# Recognition of the Prp protease by a helical minibinder

A tyrosine stands out from a helix of Prp, the ribosomal processing cysteine protease from Anaerococcus, offering a broad aromatic face to a 91-residue minibinder. All structures and outcomes described here come from computational prediction, and none reflects a measured affinity.

Target sequence: MIDVTLLIKKEKRLGFAIKGHANFDQHGYDIVCAAVSILSYTAVNTLDYYEIDFDFFDDENEMKVSLKNSNEKSEIILNNFEIGIKTLLTNYNEYVNLNYREV

Starting binder sequence: MSREERRRRQRRRMLRSMERRLRREGRRKAPLLDRLGFDVETVIGSPEAAEAFLRAVERSPLSPDEKADALLFGLSVANLQVLRARVEADQ

A model of the two together, with the target as the first chain:
Amino acid sequence: MIDVTLLIKKEKRLGFAIKGHANFDQHGYDIVCAAVSILSYTAVNTLDYYEIDFDFFDDENEMKVSLKNSNEKSEIILNNFEIGIKTLLTNYNEYVNLNYREV
Amino acid sequence: MSREERRRRQRRRMLRSMERRLRREGRRKAPLLDRLGFDVETVIGSPEAAEAFLRAVERSPLSPDEKADALLFGLSVANLQVLRARVEADQ
Repeated sequence: MIDVTLLIKKEKRLGFAIKGHANFDQHGYDIVCAAVSILSYTAVNTLDYYEIDFDFFDDENEMKVSLKNSNEKSEIILNNFEIGIKTLLTNYNEYVNLNYREV
Repeated sequence: MSREERRRRQRRRMLRSMERRLRREGRRKAPLLDRLGFDVETVIGSPEAAEAFLRAVERSPLSPDEKADALLFGLSVANLQVLRARVEADQ
């Protein structure tokens, strides 16, 4: 199970965290993990492209992106990420989960 | 430290993180990559290798599920190359 958490403050998106790993067989094809990876890397690269300040944390168990402040661009970028994850939930809800955490 | 210096250091951390994760993912996909004539170090090593990999997937007789998996991996590698280029430009 991949756990995706959106970080929320006063109804604004301030980042996300990704934990866990999808259980697939030995053939090694983890399409859900690959999809979450492309969505998260694209979001991080887009935040960086628009020079939005954020903190990036990564260990073997968790990748986390957090902002101290939101702006119009960061809201769009993080909303796009959220929509992408919700799209995965439509067909892969056994392998990916979306939660919200107040920060 | 300036905002620009913090951003440059963060890009380098992000690059190392993405490289580690994609290398690990690629090792799990080694049977798929091997069938296409690639190893993980080659695919993640340059924009040109990533492009060659994506073309190989497109032309391949892989099943639809295998193509989807390989294409998503290749697109994640493309994101790595974008970040790598920014890190190189910081110098």

That tyrosine is target Y41. In the starting design it meets M18 and L22 from binder helix 1, and S76 and N79 from binder helix 4. Helix 4 follows the target helix from A34 to Y49, while helix 1 also runs beside the target strand bearing F56 and D58.

## The polar patch beside target Y41

The first mutant, N79->E in binder helix 4, outperforms the starting design in silico. The asparagine lies against target Y41 and hydrogen bonds to target T42 and N45. Glutamate preserves these interactions and also reaches target I38, although binder M18 loses touch with target V44. The longer side chain may fill this site more fully while still accepting hydrogen bonds. E79 is carried forward.

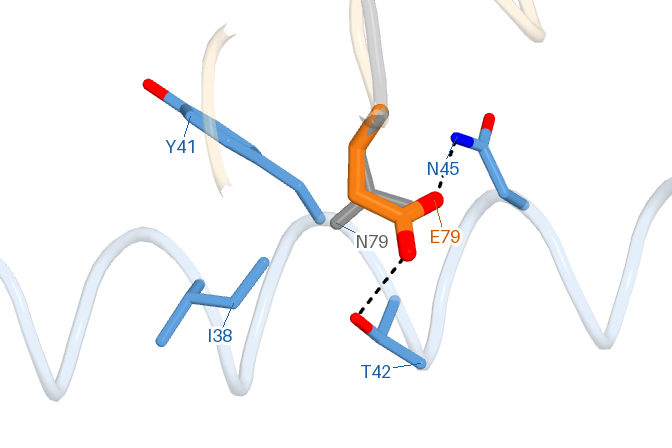
Binder N79->E beside target I38, Y41, T42 and N45, with the old side chain gray, the new one orange and target residues blue. Throughout, dashed lines are the polar contacts of just the one model drawn; the discussion ignores those that don't recur across predictions.

## Helix 1 and the margins of the site

With E25->Q in binder helix 1, predicted binding is essentially unchanged. Both side chains hydrogen bond to target S37. The neutral amide also rests against target C33, and binder S76 gains a hydrogen bond to the backbone of target A34. These additions bring no clear benefit, so the best design so far keeps E25.

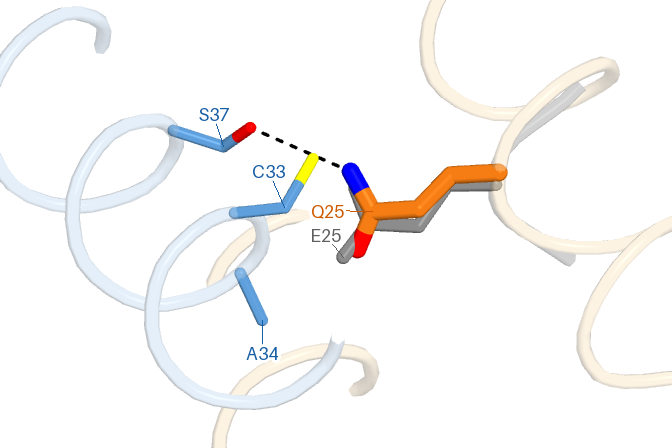
Binder E25->Q with target C33, A34 and S37.

Q81->H, in binder helix 4, leaves the modelled interface about as good as before. Neither glutamine nor histidine makes lasting contact with the target, which probably explains why an amide and an imidazole ring serve equally well. The change is not kept.

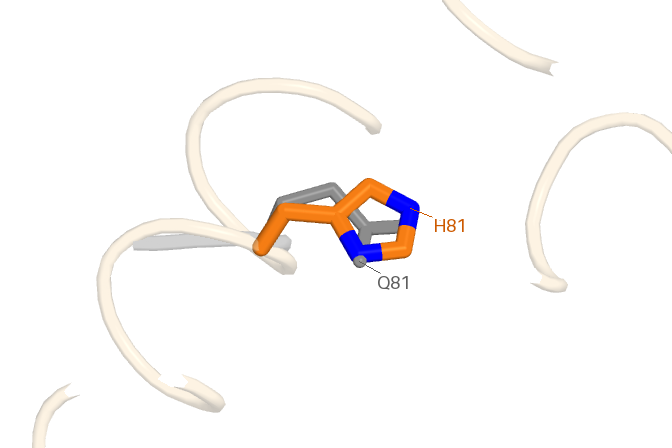
Binder Q81->H, with no target residue near enough to be drawn.

The helix 1 mutant R28->T performs on a par with the best design so far in silico. Arginine leans on target A22, whereas the shorter, uncharged threonine meets F24 in the same target loop. One loop contact appears to substitute for another, and R28 stays.

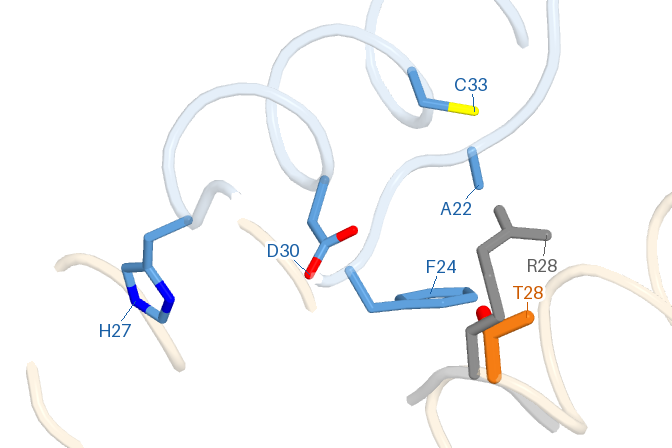
Binder R28->T with target A22, F24, H27, D30 and C33.

When binder helix 1 takes M14->L, the modelled interface deteriorates. Methionine fits among target V44, F54 and F56, a hydrophobic patch between helix and strand. Leucine no longer reaches F54, and nearby binder Q10 loses both its packing against that residue and its hydrogen bond to the F56 backbone. Since both side chains are nonpolar, the likely difference is shape: methionine is longer, unbranched and more flexible. M14 is retained.

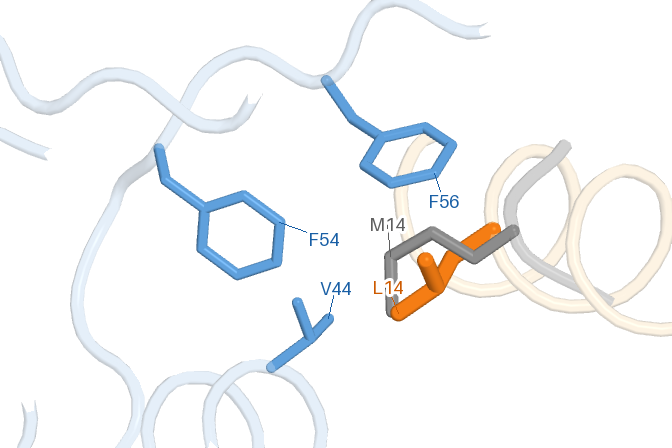
Binder M14->L among target V44, F54 and F56.

L32->M, farther along binder helix 1, makes no appreciable difference to predicted binding. Neither residue engages the target consistently, so there seems to be no pocket here to distinguish a branched chain from a straight one. The design keeps L32.

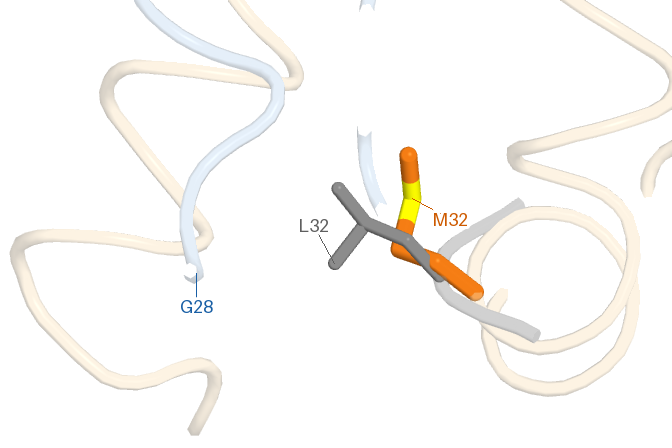
Binder L32->M near target G28.

## Helix 4 at the start of the target helix

The mutant L72->I, in binder helix 4, underperforms in silico. Leucine covers target A34 and A35. Isoleucine keeps A34 but trades A35 for target I31, and binder D65 comes into contact with target H27. Moving the branch closer to the backbone may spoil the fit over the small alanine side chains, and L72 remains.

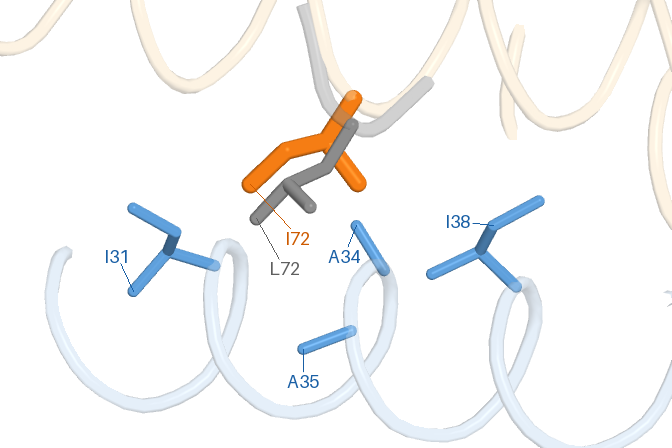
Binder L72->I with target I31, A34, A35 and I38.

With L72->K at the same position, predicted binding is sharply reduced. The binder can no longer be placed reliably on the target, so no lysine contacts can be described. A plausible cause is the cost of burying a charge on the nonpolar surface of target A34 and A35. Leucine again stays.

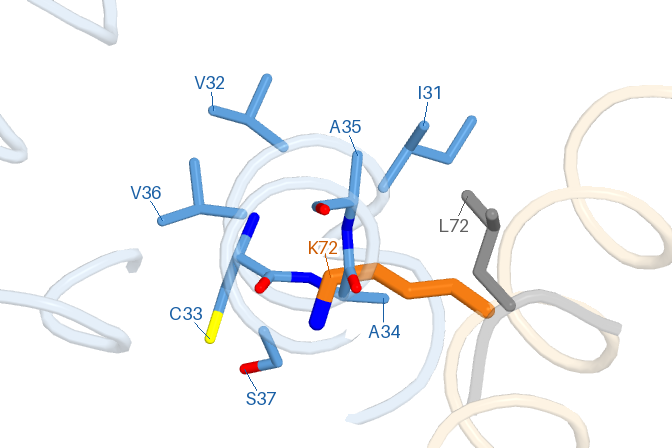
Binder L72->K laid onto the earlier design's pose, with target residues I31 through S37.

Earlier in binder helix 4, E66->L leaves predicted binding much as it was. Glutamate has no stable partner on the target, and leucine only grazes target H27. So glancing a contact probably buries too little of the new hydrophobic surface to matter, and the change is dropped.

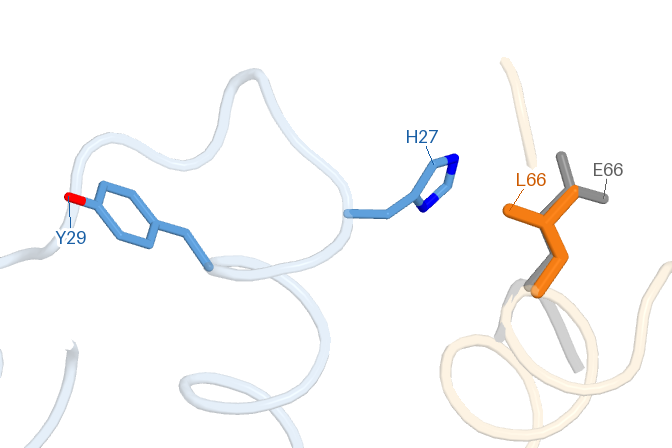
Binder E66->L near target H27 and Y29.

## Polar contacts and the acidic rim

Combining R24->I in binder helix 1 with E79->V in helix 4 makes the modelled interface deteriorate greatly. Position 24 gives up only a marginal contact with target E60. Valine at 79 still touches target Y41 and bonds through its backbone to target N45, but it cannot make the side-chain hydrogen bonds to T42 and N45, and it loses packing against I38 and T42.

Neighbours shift too: binder L72 moves from target A35 to I31, and binder S76 leaves target Y41. The lost polar bonds are the likelier cause, though neither change is tested alone. Both are discarded.

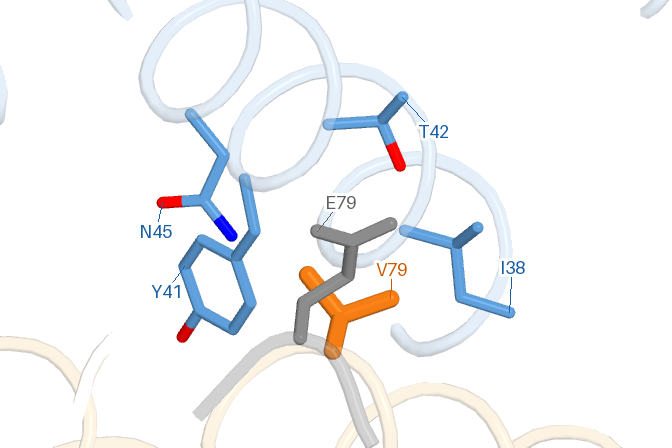
Binder E79->V with target I38, Y41, T42 and N45.

Predicted binding is reduced by R3->K together with R11->N, both early in binder helix 1. Lysine maintains the salt bridge to target D53. Asparagine, however, offers target D48 only a hydrogen bond where arginine supplies close packing and a salt bridge, and binder R86 loses contact with target Y49. Weaker charge pairing at D48 is a reasonable explanation, but the two effects cannot be separated. Both arginines stay.

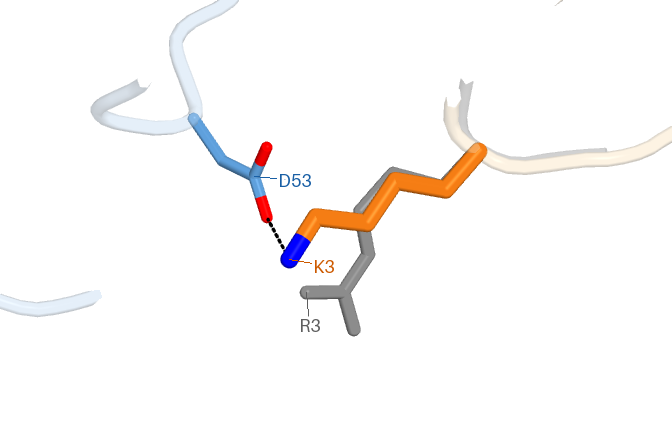
Binder R3->K beside target D53.

## The surface from target D30 to I38

A mutant pairing E25->Q in binder helix 1 with L75->G in helix 4 outperforms the best design so far in silico. Glutamine again keeps the hydrogen bond to target S37 and adds contact with target C33. Glycine gives up most of leucine's contact with target I38, binder E79 also withdraws from I38, and binder R28 gains a salt bridge to target D30.

Because E25->Q alone is neutral, the gain appears to require G75, by itself or in concert with Q25. Removing a bulky side chain may let the helices settle differently on the target. Both changes are carried forward.

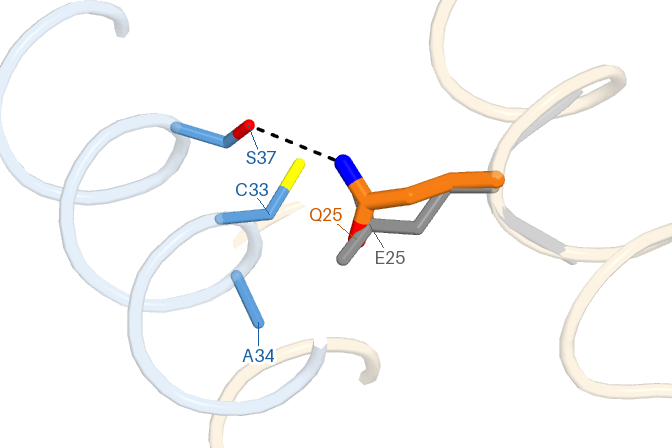
Binder E25->Q, from the paired mutant, with target C33, A34 and S37.

Q25->L in binder helix 1, made alongside L83->F in helix 4, strongly reduces predicted binding. Leucine at 25 touches target C33 and A34 but cannot hydrogen bond to target S37. At 83, where leucine only brushes target N45, phenylalanine presses against target V44, N45 and D48.

Helix 1 gains contact with target M63, yet binder R7 and Q10 lose hydrogen bonds to the backbones of target E51 and F54, respectively. The added nonpolar contact apparently fails to repay the lost polar bonds. Either change could be responsible, and neither is kept.

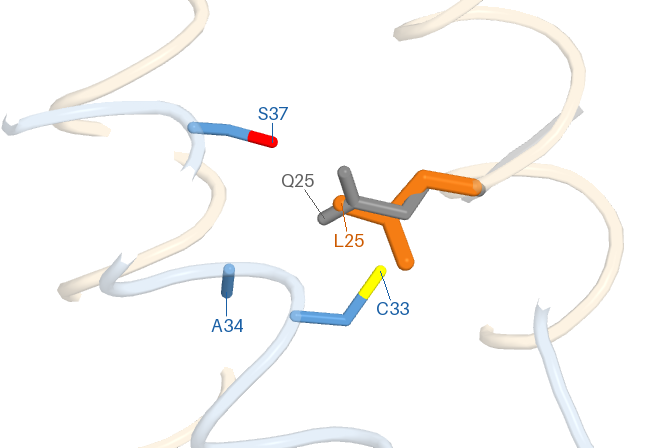
Binder Q25->L with target C33, A34 and S37.

The helix 1 mutant K29->I underperforms by a wide margin in silico. Lysine makes only slight contact with target D30, and isoleucine has no steady partner, so the direct contacts explain little. Elsewhere, binder Q25 loses its hold on target C33 and S37, even as binder L72 picks up target I31 and I38. A positive charge near D30 may help position this end of the helix. K29 is retained.

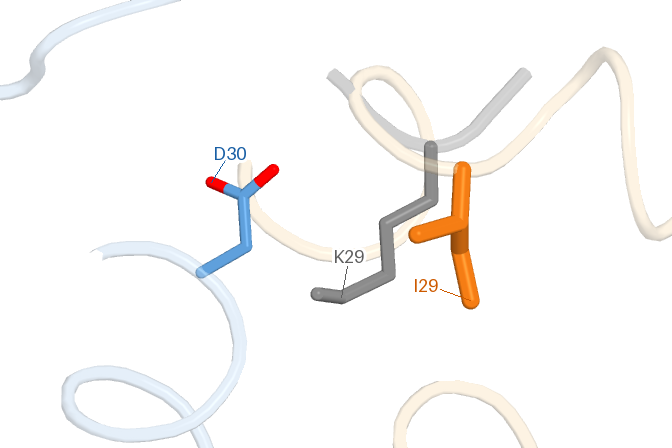
Binder K29->I near target D30.

With S76->A in binder helix 4, the modelled interface improves. Serine lies against target Y41 and hydrogen bonds to the backbone of target I38. Alanine forgoes that bond, keeps Y41 and gains contact with target S37. A helical backbone already has its own hydrogen bond partners, so burying a hydroxyl here may cost more than it returns. Alanine also favors helix formation. A76 joins the best design so far.

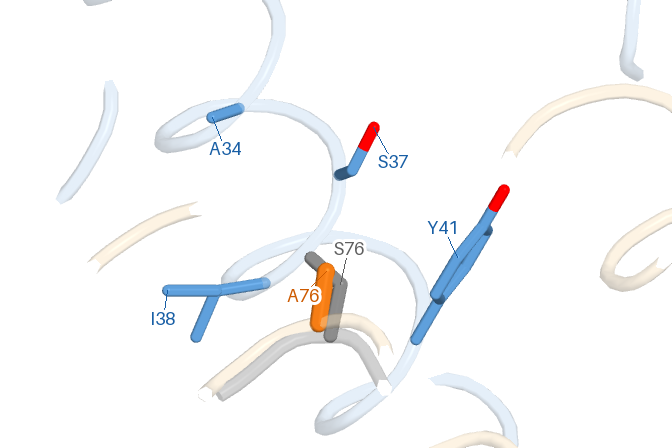
Binder S76->A with target A34, S37, I38 and Y41.

## The flanks of the central helix

The modelled interface deteriorates markedly when R28->K in binder helix 1 accompanies L83->R in helix 4. In the best design so far, R28 lies along target A22 and F24, hydrogen bonds to the backbone of target N23 and pairs with target D30. Lysine keeps the salt bridge and touches N23 but loses the rest.

Arginine at 83 turns a faint contact with target N45 into a hydrogen bond and pairs with target D48, while binder R86 loses its contacts with target N45 and Y49. Threonine at 28 is tolerated in an earlier design, so competition between R83 and R86 is a plausible cause, though the lost loop contacts may also count. Neither change is adopted.

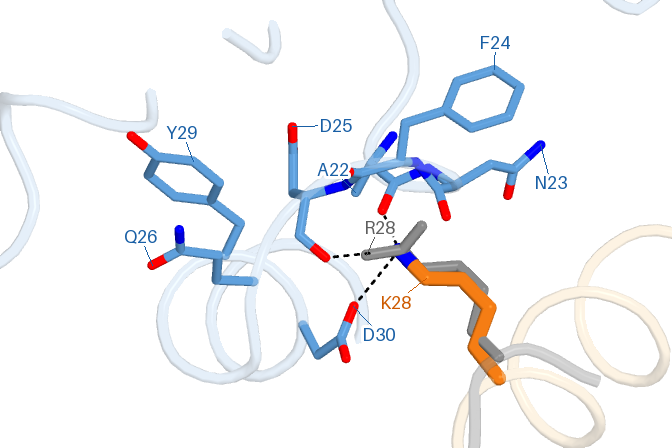
Binder R28->K with target residues including A22, N23, F24 and D30.

Together, R13->K in binder helix 1 and L72->H in helix 4 reduce predicted binding. Arginine hardly reaches target F56, whereas lysine rests on it and hydrogen bonds to its backbone. L72 now spans target I31, A34, A35 and I38, and histidine keeps all but I31. A polar ring probably suits this nonpolar patch poorly, in line with the other substitutions at 72, although K13 may contribute. Both changes are set aside.

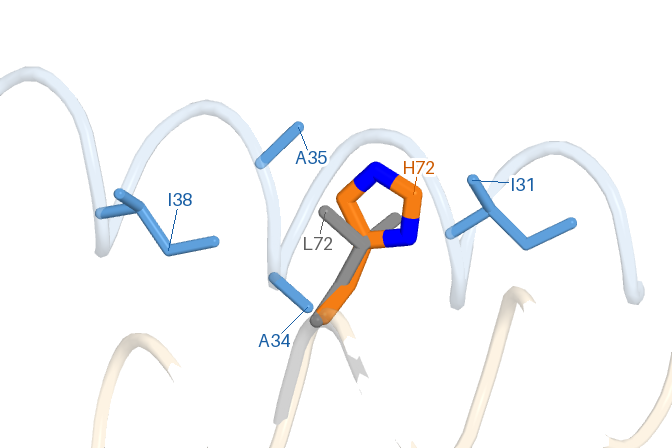
Binder L72->H with target I31, A34, A35 and I38.

## The interface as a whole

The best design overall carries E25->Q, L75->G, S76->A and N79->E. It far outperforms the starting design in silico, and its interface is predicted with confidence.

Final binder sequence: MSREERRRRQRRRMLRSMERRLRRQGRRKAPLLDRLGFDVETVIGSPEAAEAFLRAVERSPLSPDEKADALLFGGAVAELQVLRARVEADQ

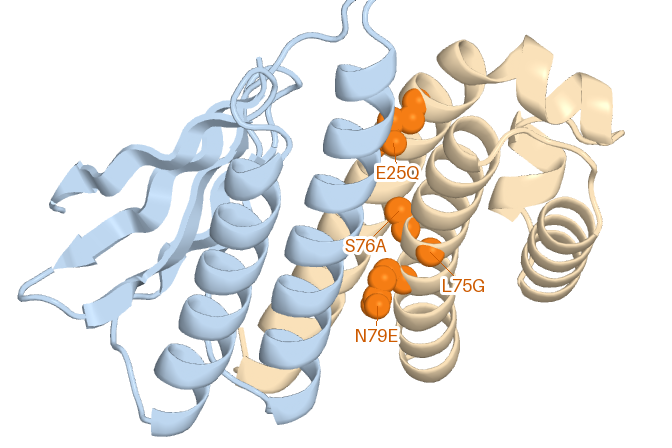
The whole final complex, with the target pale blue, the binder pale orange and side chains that differ from the start as orange spheres.

The predictions favor a closely fitted nonpolar core. Binder position 72 is best served by leucine over target A34 and A35, and position 14 by methionine among target V44, F54 and F56. Binder M18, L22 and a small alanine at 76 surround target Y41. Glycine is favored at binder position 75, at least in company with Q25.

Around this core, the models favor polar side chains that reach specific partners: binder E79 for target T42 and N45, binder Q25 for target S37, and binder Q10 for the target backbone at F54 and F56. The acidic rim is met by basic binder residues, with R3 at target D53, R11 and R86 at D48, R20 and R21 at D58, and R28 and K29 near D30.

The predictions argue against lysine or isoleucine at binder position 72, leucine at 14 and isoleucine at 29. Less certainly, since the evidence comes from paired changes, they disfavor nonpolar residues at 25 and 79, histidine at 72, a short neutral residue at 11 and larger side chains at 83.